# Nanobody variants against the ribonuclease P protein

The target is the protein component of ribonuclease P from Actinomycetes.

Target sequence: MRRSADFQQTVRRGARGGRDTLVVHLTTSTDPGPPVVGLVVSRAVGNAVTRNRVKRRLRALVTARLGDVPDGSLLVVRAQPAAARSSSGELGRDLDRALTTARRRLTGRDEHRAPA

Starting nanobody, numbered sequentially along the chain: EVQLVESGGGVVQPGGSLRLSCAASGFTISDSSMYWYRQAAGIERELIAAIYPDGSINYVDSVKGRFTISRDNSENTMYLQMNSLRAEDTGLYYCARSEDDYGHDFFFLTPTSWGQGTLVTVSS

All structures and effects of edits described here come from computational prediction, and none has been measured.

Variant 1. Y102D/T110M is predicted to be very harmful. In the starting binder's CDR3 loop, Thr110 hydrogen-bonds to the backbone of target Pro35 and Val37 and rests against Val37 and Leu66, while Tyr102 only grazes target Arg3. Methionine has no hydroxyl to make those bonds, which may explain the loss. However, the variant cannot be placed reliably on the target, and neither edit is tested alone. The start remains the working design.

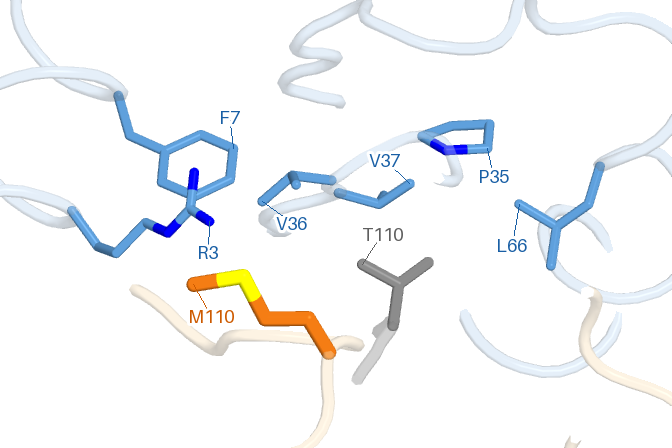
T110M near target Pro35, Val37 and Leu66, with the old side chain in gray, the new one in orange and target residues in blue. Only one of the repeated predictions is pictured each time, with dashes for its possible hydrogen bonds; the description keeps to bonds found in a majority of the models.

Variant 2. With S98F/F107Y, predicted binding is reduced. Binder Ser98 has no stable contact with the target, whereas Phe107 makes a backbone hydrogen bond with target Leu39 and lies against Lys55. A bulky ring at 98 could disturb the loop, or the added hydroxyl at 107 could fit poorly, but the modelled complex is too uncertain to tell.

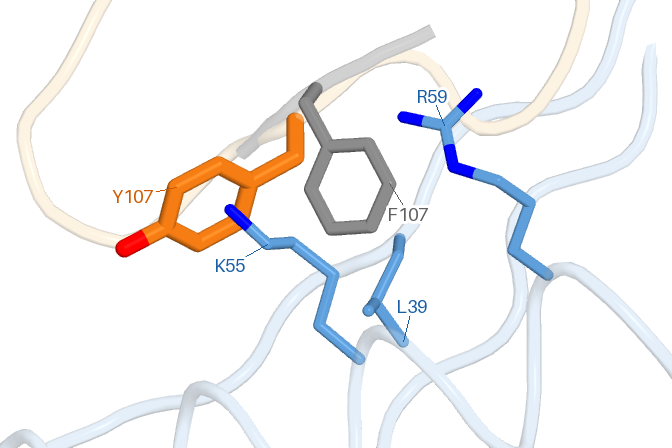
F107Y beside target Leu39, Lys55 and Arg59.

Variant 3. Y52F/D101E is predicted to be harmless. In the binder's CDR2, phenylalanine lies against target Arg59 just as Tyr52 does, suggesting that the ring matters more than the hydroxyl. Binder residue 101 makes no lasting contact with either acidic side chain. With nothing gained, the edits are not kept.

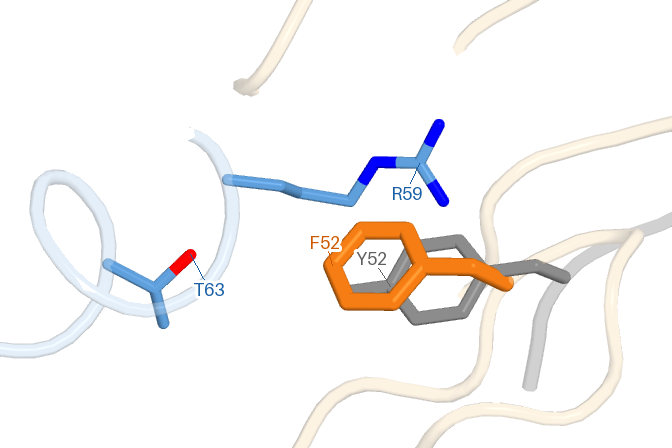
Y52F with target Arg59 and Thr63.

Variant 4. F106D/L109R is predicted to bind far worse. Binder Phe106 covers target Phe7, Gly38 and Val40, and binder Leu109 sits among target Val37, Leu39, Arg59 and Val62. Both edits bring a charge to this largely nonpolar surface, where shedding water would probably be costly. No dependable binding arrangement emerges, and the two effects cannot be separated.

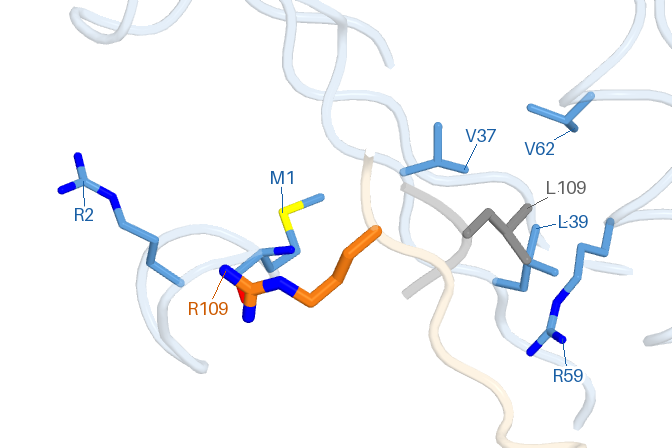
L109R among target Val37, Leu39, Arg59 and Val62.

Variant 5. D100E leaves predicted binding unchanged. Neither aspartate nor the longer glutamate engages the target consistently from this CDR3 position, and the charge stays the same. Binder Phe108 loses its contact with target Val36 at no evident cost. The working design keeps Asp100.

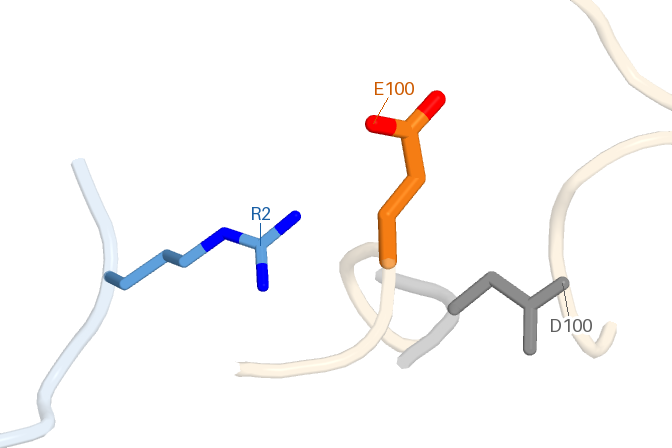
D100E shown with target Arg2.

Variant 6. D105Y is predicted to bind about as well as the working design. Binder Asp105 makes a backbone hydrogen bond with target Val41 and touches Val41 and Ser42. Tyrosine keeps these interactions, reaches target Arg43 and Arg51, and hydrogen-bonds to Arg43. The extra contacts bring no predicted benefit, so the edit is set aside.

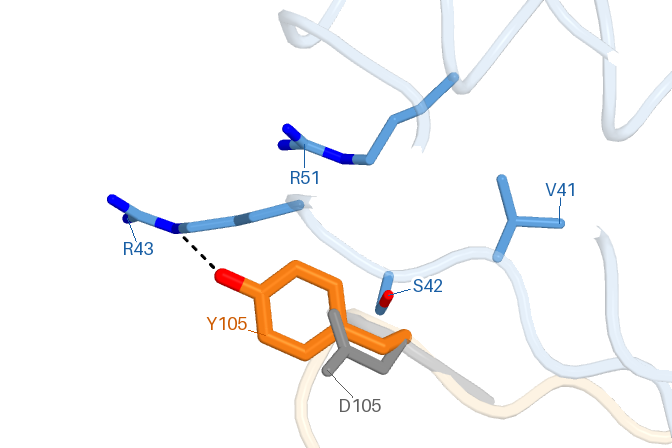
D105Y alongside target Val41, Ser42, Arg43 and Arg51.

Variant 7. D101E/T112D is predicted to boost binding. Binder Thr112 only brushes target Arg3, but aspartate settles against it, placing a negative charge near a positive one. Elsewhere, binder Asp54 gains a salt bridge with target Arg59, and binder Phe108 leaves target Val36. Glu101 has no regular contact and brings no gain in variant 3, so Asp112 is the likelier contributor, though it is not tested alone. Both edits enter the working design.

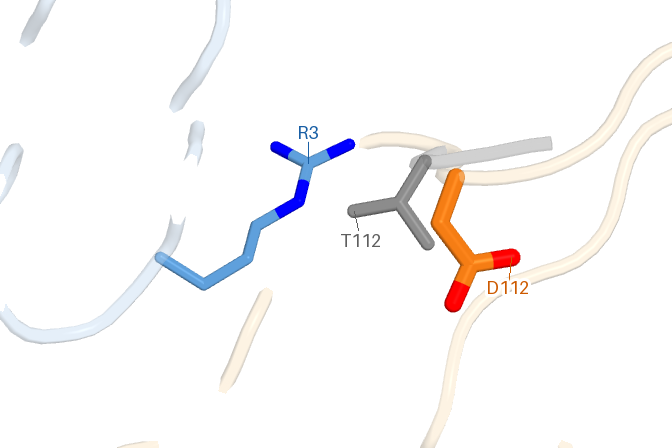
T112D next to target Arg3.

Variant 8. With Y102G, predicted affinity is higher. In the working design, Tyr102 leans on target Ser4, and glycine gives up that contact without adding another. The contacts therefore do not explain the gain. One possibility is that glycine, which allows backbone angles that other residues resist, lets CDR3 sit with less strain. Gly102 is carried forward.

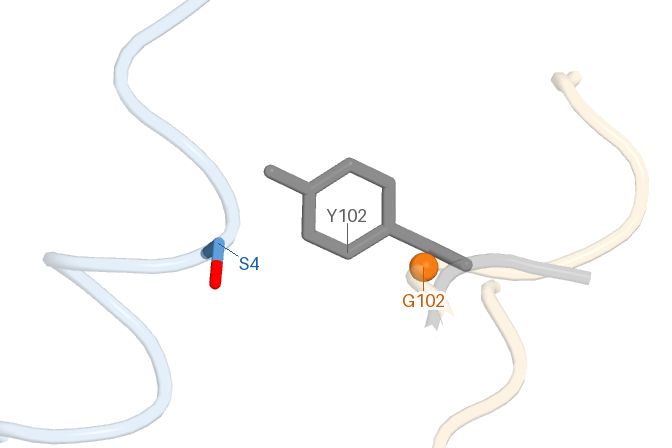
Y102G shown with target Ser4.

Variant 9. Y52F/D54R is predicted to diminish binding sharply. Binder Asp54 forms salt bridges with Arg56 and Arg59 on a target helix, and arginine would bring a like charge to that positive patch. The variant has no trustworthy modelled position, but since Y52F is tolerated in variant 3, the charge reversal is the more plausible cause.

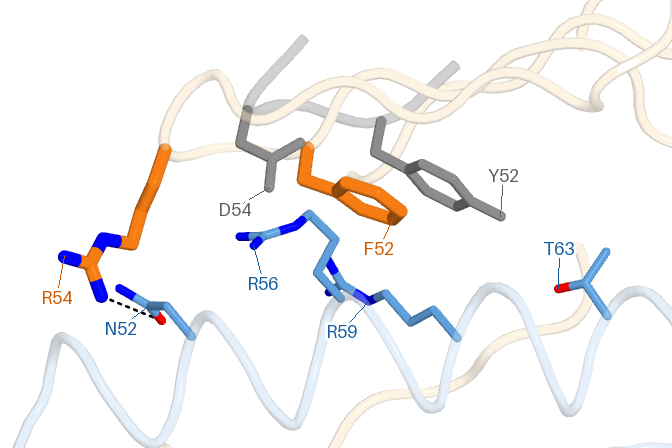
Y52F and D54R with target Asn52, Arg56, Arg59 and Thr63.

Variant 10. For L109V, predicted affinity is much lower. Valine keeps the backbone hydrogen bond to target Val37 and still touches Val37 and Leu39, but it no longer reaches Arg59 and Val62 on the helix. Binder Asp54 and Ser56 also lose their bonds to target Arg59. Despite a few new contacts elsewhere, a side chain one carbon smaller seems unable to do leucine's job.

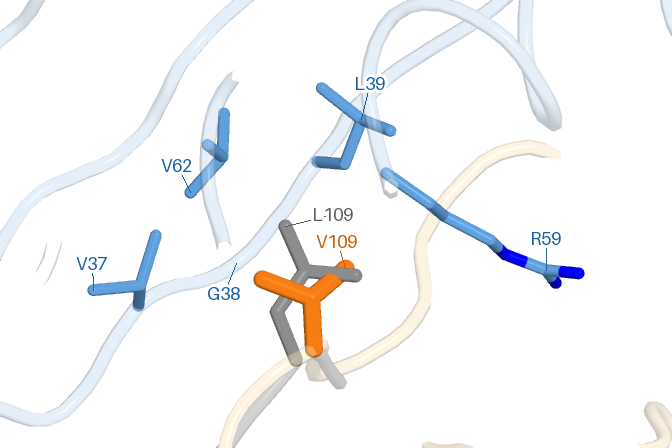
L109V with target Val37, Leu39, Arg59 and Val62.

Variant 11. F107I is predicted to be very harmful. Isoleucine preserves the backbone bond to target Leu39 and the contacts with Leu39 and Lys55, but loses the contact that phenylalanine now makes with target Val41. Binder Asn58 picks up target Thr63. These modest changes only partly explain so large a drop, though a flat ring may fill this site better than a branched chain.

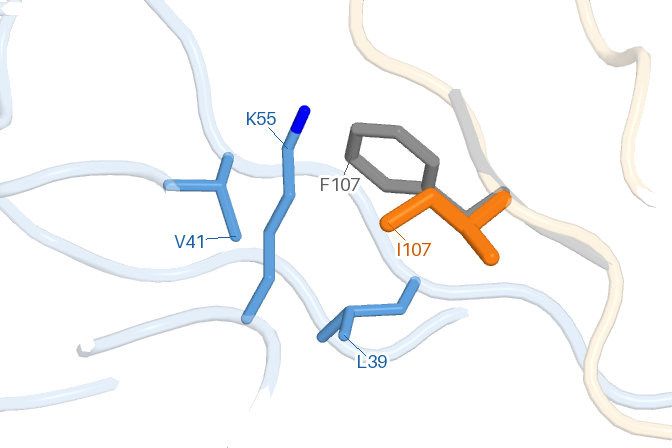
F107I beside target Leu39, Val41 and Lys55.

Variant 12. With E101R/D105F, predicted binding is improved. Binder residue 105 leaves target Val41 and Ser42 and, as phenylalanine, lies on the nonpolar Phe7 and Val40. The binder shifts, and part of CDR3 slides along by one residue: Phe106 takes over the backbone bond to target Leu39, and Phe108 occupies the former site of Leu109. In the framework, Tyr37 meets target Pro34, and Glu44 meets target Gly33 and Pro34 while its charge no longer crowds that of target Asp71. Arg101 has no stable contact, so the new ring plausibly drives the move, although the edits come as a pair. Both join the working design.

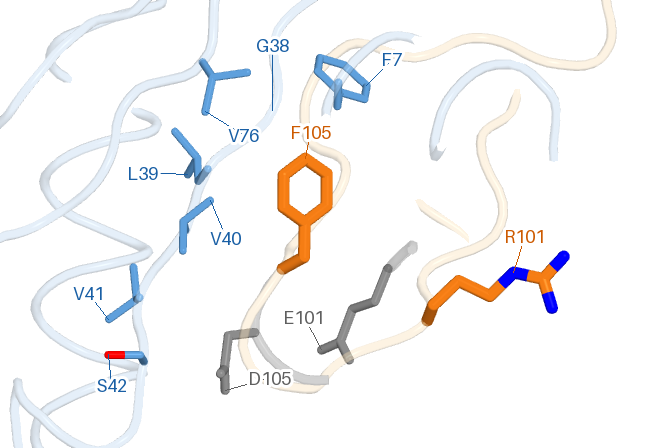
D105F and E101R with target Phe7, Val40, Val41 and Ser42.

Variant 13. S56Y is predicted to bind much worse. The small binder Ser56 hydrogen-bonds to target Arg59, whereas tyrosine loses that bond and lies against target Arg56. The binder moves, its residue 105 returning to target Val41 and Ser42 and its framework leaving target Gly33 and Pro34. A large ring here appears to fit poorly with the working design's orientation.

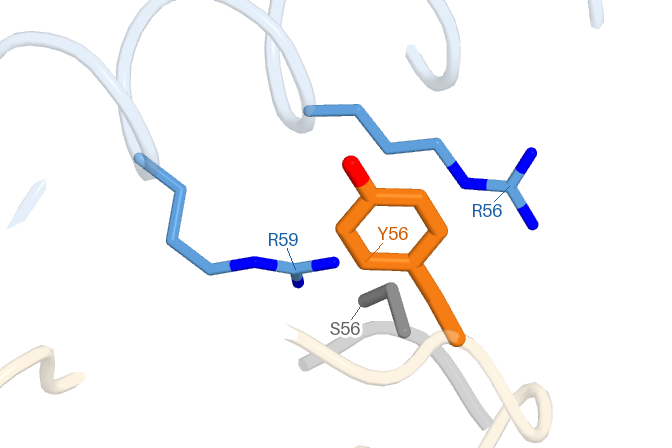
S56Y near target Arg56 and Arg59.

Variant 14. D54I/H104Y greatly reduces predicted binding. Isoleucine cannot replace the salt bridge from binder Asp54 to target Arg59, while binder His104 only skims target Leu39, Val40 and Val41 before the edit. A need for the acid would agree with variant 9, but the complex is not modelled reliably and the tyrosine may contribute too.

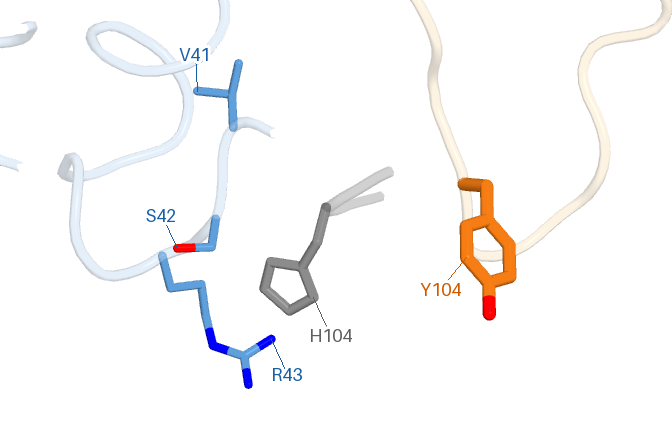
H104Y near target Val41, Ser42 and Arg43, with the variant overlaid on the working design's pose.

Variant 15. L109V, now in the shifted loop, is predicted to be strongly harmful. Here binder Leu109 touches target Val37 and Leu66. Valine keeps the backbone bond to Val37 but contacts only the target strand from Val37 to Leu39. The binder slips toward its earlier placement, losing target Gly33 and Pro34 and bringing its Glu44 close to the like charge of target Asp71. As in variant 10, leucine's reach to the helix seems to matter.

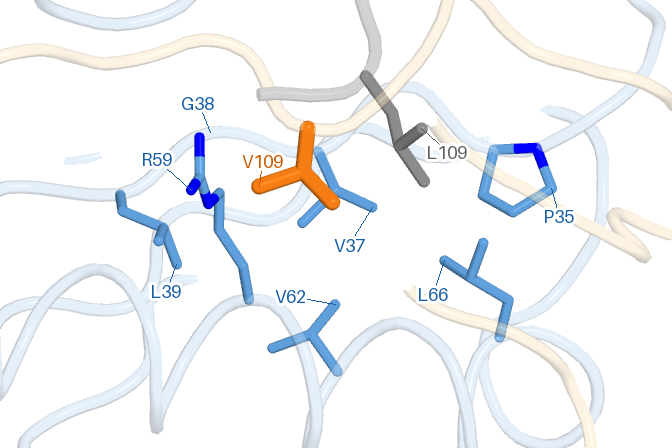
L109V with target Val37, Gly38, Leu39 and Leu66.

Variant 16. With Y52L/F108L, predicted affinity is far lower. Binder Leu52 still touches target Arg59, so the larger visible change is at 108. Phe108 bonds to the backbone of target Val37 and nestles among Val37, Leu39, Arg59 and Val62, but leucine leaves that site for target Phe7. Binder Glu44 also comes away from target Gly33 and Pro34. The Phe108 ring may hold the loop in register, although losing the ring at 52 could also count.

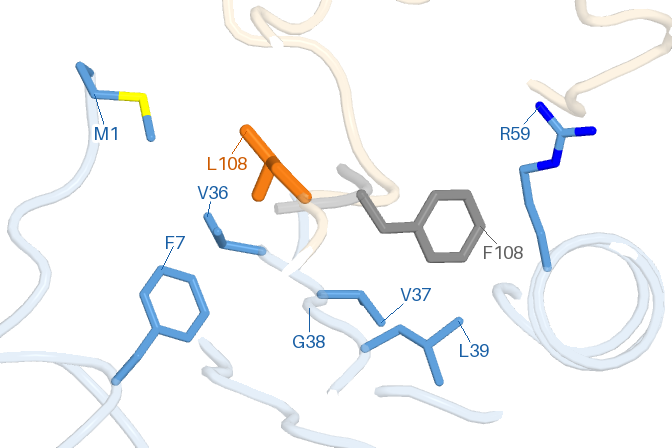
F108L with target Phe7, Val37, Leu39 and Arg59.

Variant 17. H104S/F108R is predicted to diminish binding. Serine gives up only the faint contacts of binder His104. Arginine, however, loses the backbone bond and close fit of Phe108, and merely grazes target Arg2 and the strand from Val36 to Gly38. The binder again drifts toward its earlier placement. A positive side chain probably suits neither the nonpolar site nor target Arg59 beside it, though this pair does not isolate the effect.

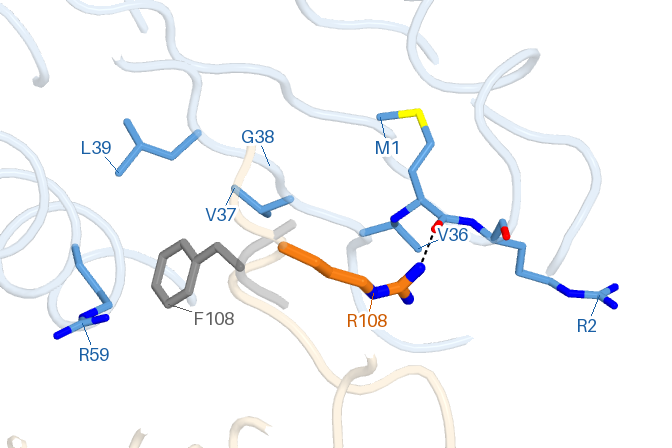
F108R near target Arg2, Val36, Val37, Gly38 and Arg59.

Variant 18. D54E/S56M is predicted to be harmful. Binder Glu54 preserves the salt bridge with target Arg59, but Met56 trades serine's hydrogen bond to that arginine for contact with target Arg56. A new salt bridge between binder Asp112 and target Arg3 does not make up the difference. The missing serine bond is a reasonable suspect, as in variant 13, though the longer acid may also fit less well.

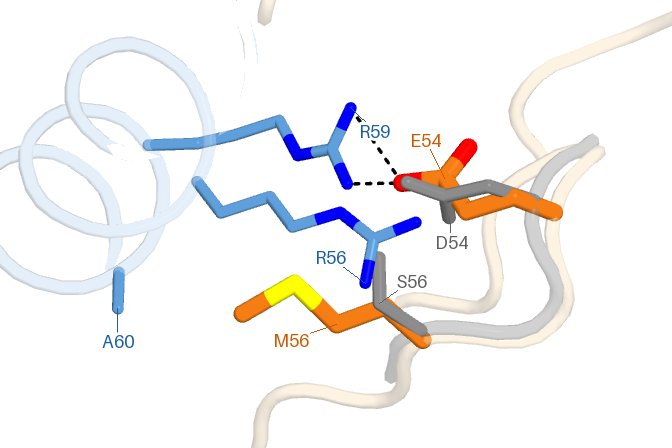
D54E and S56M beside target Arg56, Arg59 and Ala60.

Variant 19. Y52F/F105D is predicted to bind worse. Binder Phe52 stays against target Arg59, but Asp105 abandons target Phe7 and Val40 for Val41 and Ser42. Binder Phe106 loses its backbone bond to target Leu39, and the charge of binder Glu44 again approaches target Asp71. Since Arg101 is still present and Y52F is tolerated in variant 3, this supports Phe105 as the main reason for the shift in variant 12.

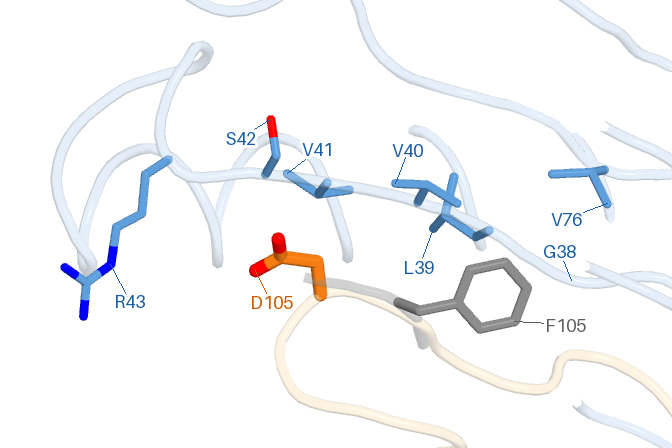
F105D with target Val40, Val41, Ser42 and Arg43.

The best design overall is variant 12, which carries D101R/Y102G/D105F/T112D relative to the start. It is predicted to bind far better than the starting nanobody, and its interface is modelled with confidence.

Final sequence: EVQLVESGGGVVQPGGSLRLSCAASGFTISDSSMYWYRQAAGIERELIAAIYPDGSINYVDSVKGRFTISRDNSENTMYLQMNSLRAEDTGLYYCARSEDRGGHFFFFLTPDSWGQGTLVTVSS

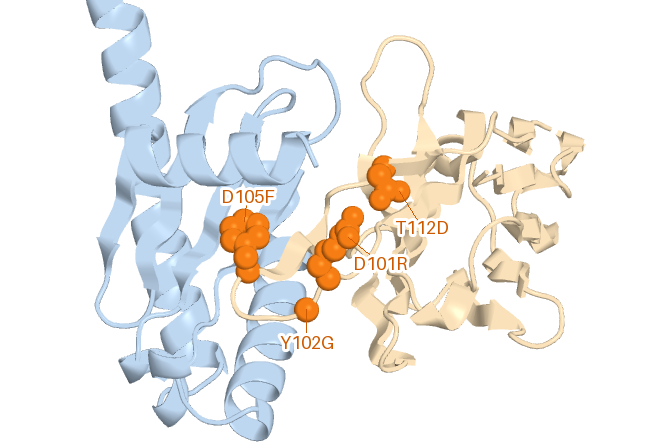
The final complex, with the target in pale blue, the binder in pale orange and side chains that differ from the start as orange spheres.

The predictions favor a binder that lays a hydrophobic CDR3 along the target's strand, with backbone hydrogen bonds from binder Phe106 to target Leu39 and from binder Phe108 and Leu109 to target Val37. These residues also reach the target helix, at Lys55, at Arg59 and Val62, and at Leu66 respectively. Binder Phe105, Phe107 and Thr110 gather around target Phe7, while framework Tyr37 and Glu44 meet the target loop at Pro34. The preferred pattern is phenylalanine from 105 through 108, leucine at 109 and threonine at 110.

Around that core, the predictions favor side chains that complement the target's arginines. Target Arg59 is best met by a ring at binder position 52, an aspartate at 54 and a small hydrogen-bonding serine at 56, and an aspartate at binder position 112 appears to suit target Arg3. Glycine is preferred to tyrosine at binder position 102, despite making no lasting contact.

The clearest things to avoid in the binder are valine at 109, isoleucine at 107 and tyrosine at 56, each predicted to be very harmful on its own. Paired edits also argue against putting charges in the hydrophobic stretch or removing the acid at 54.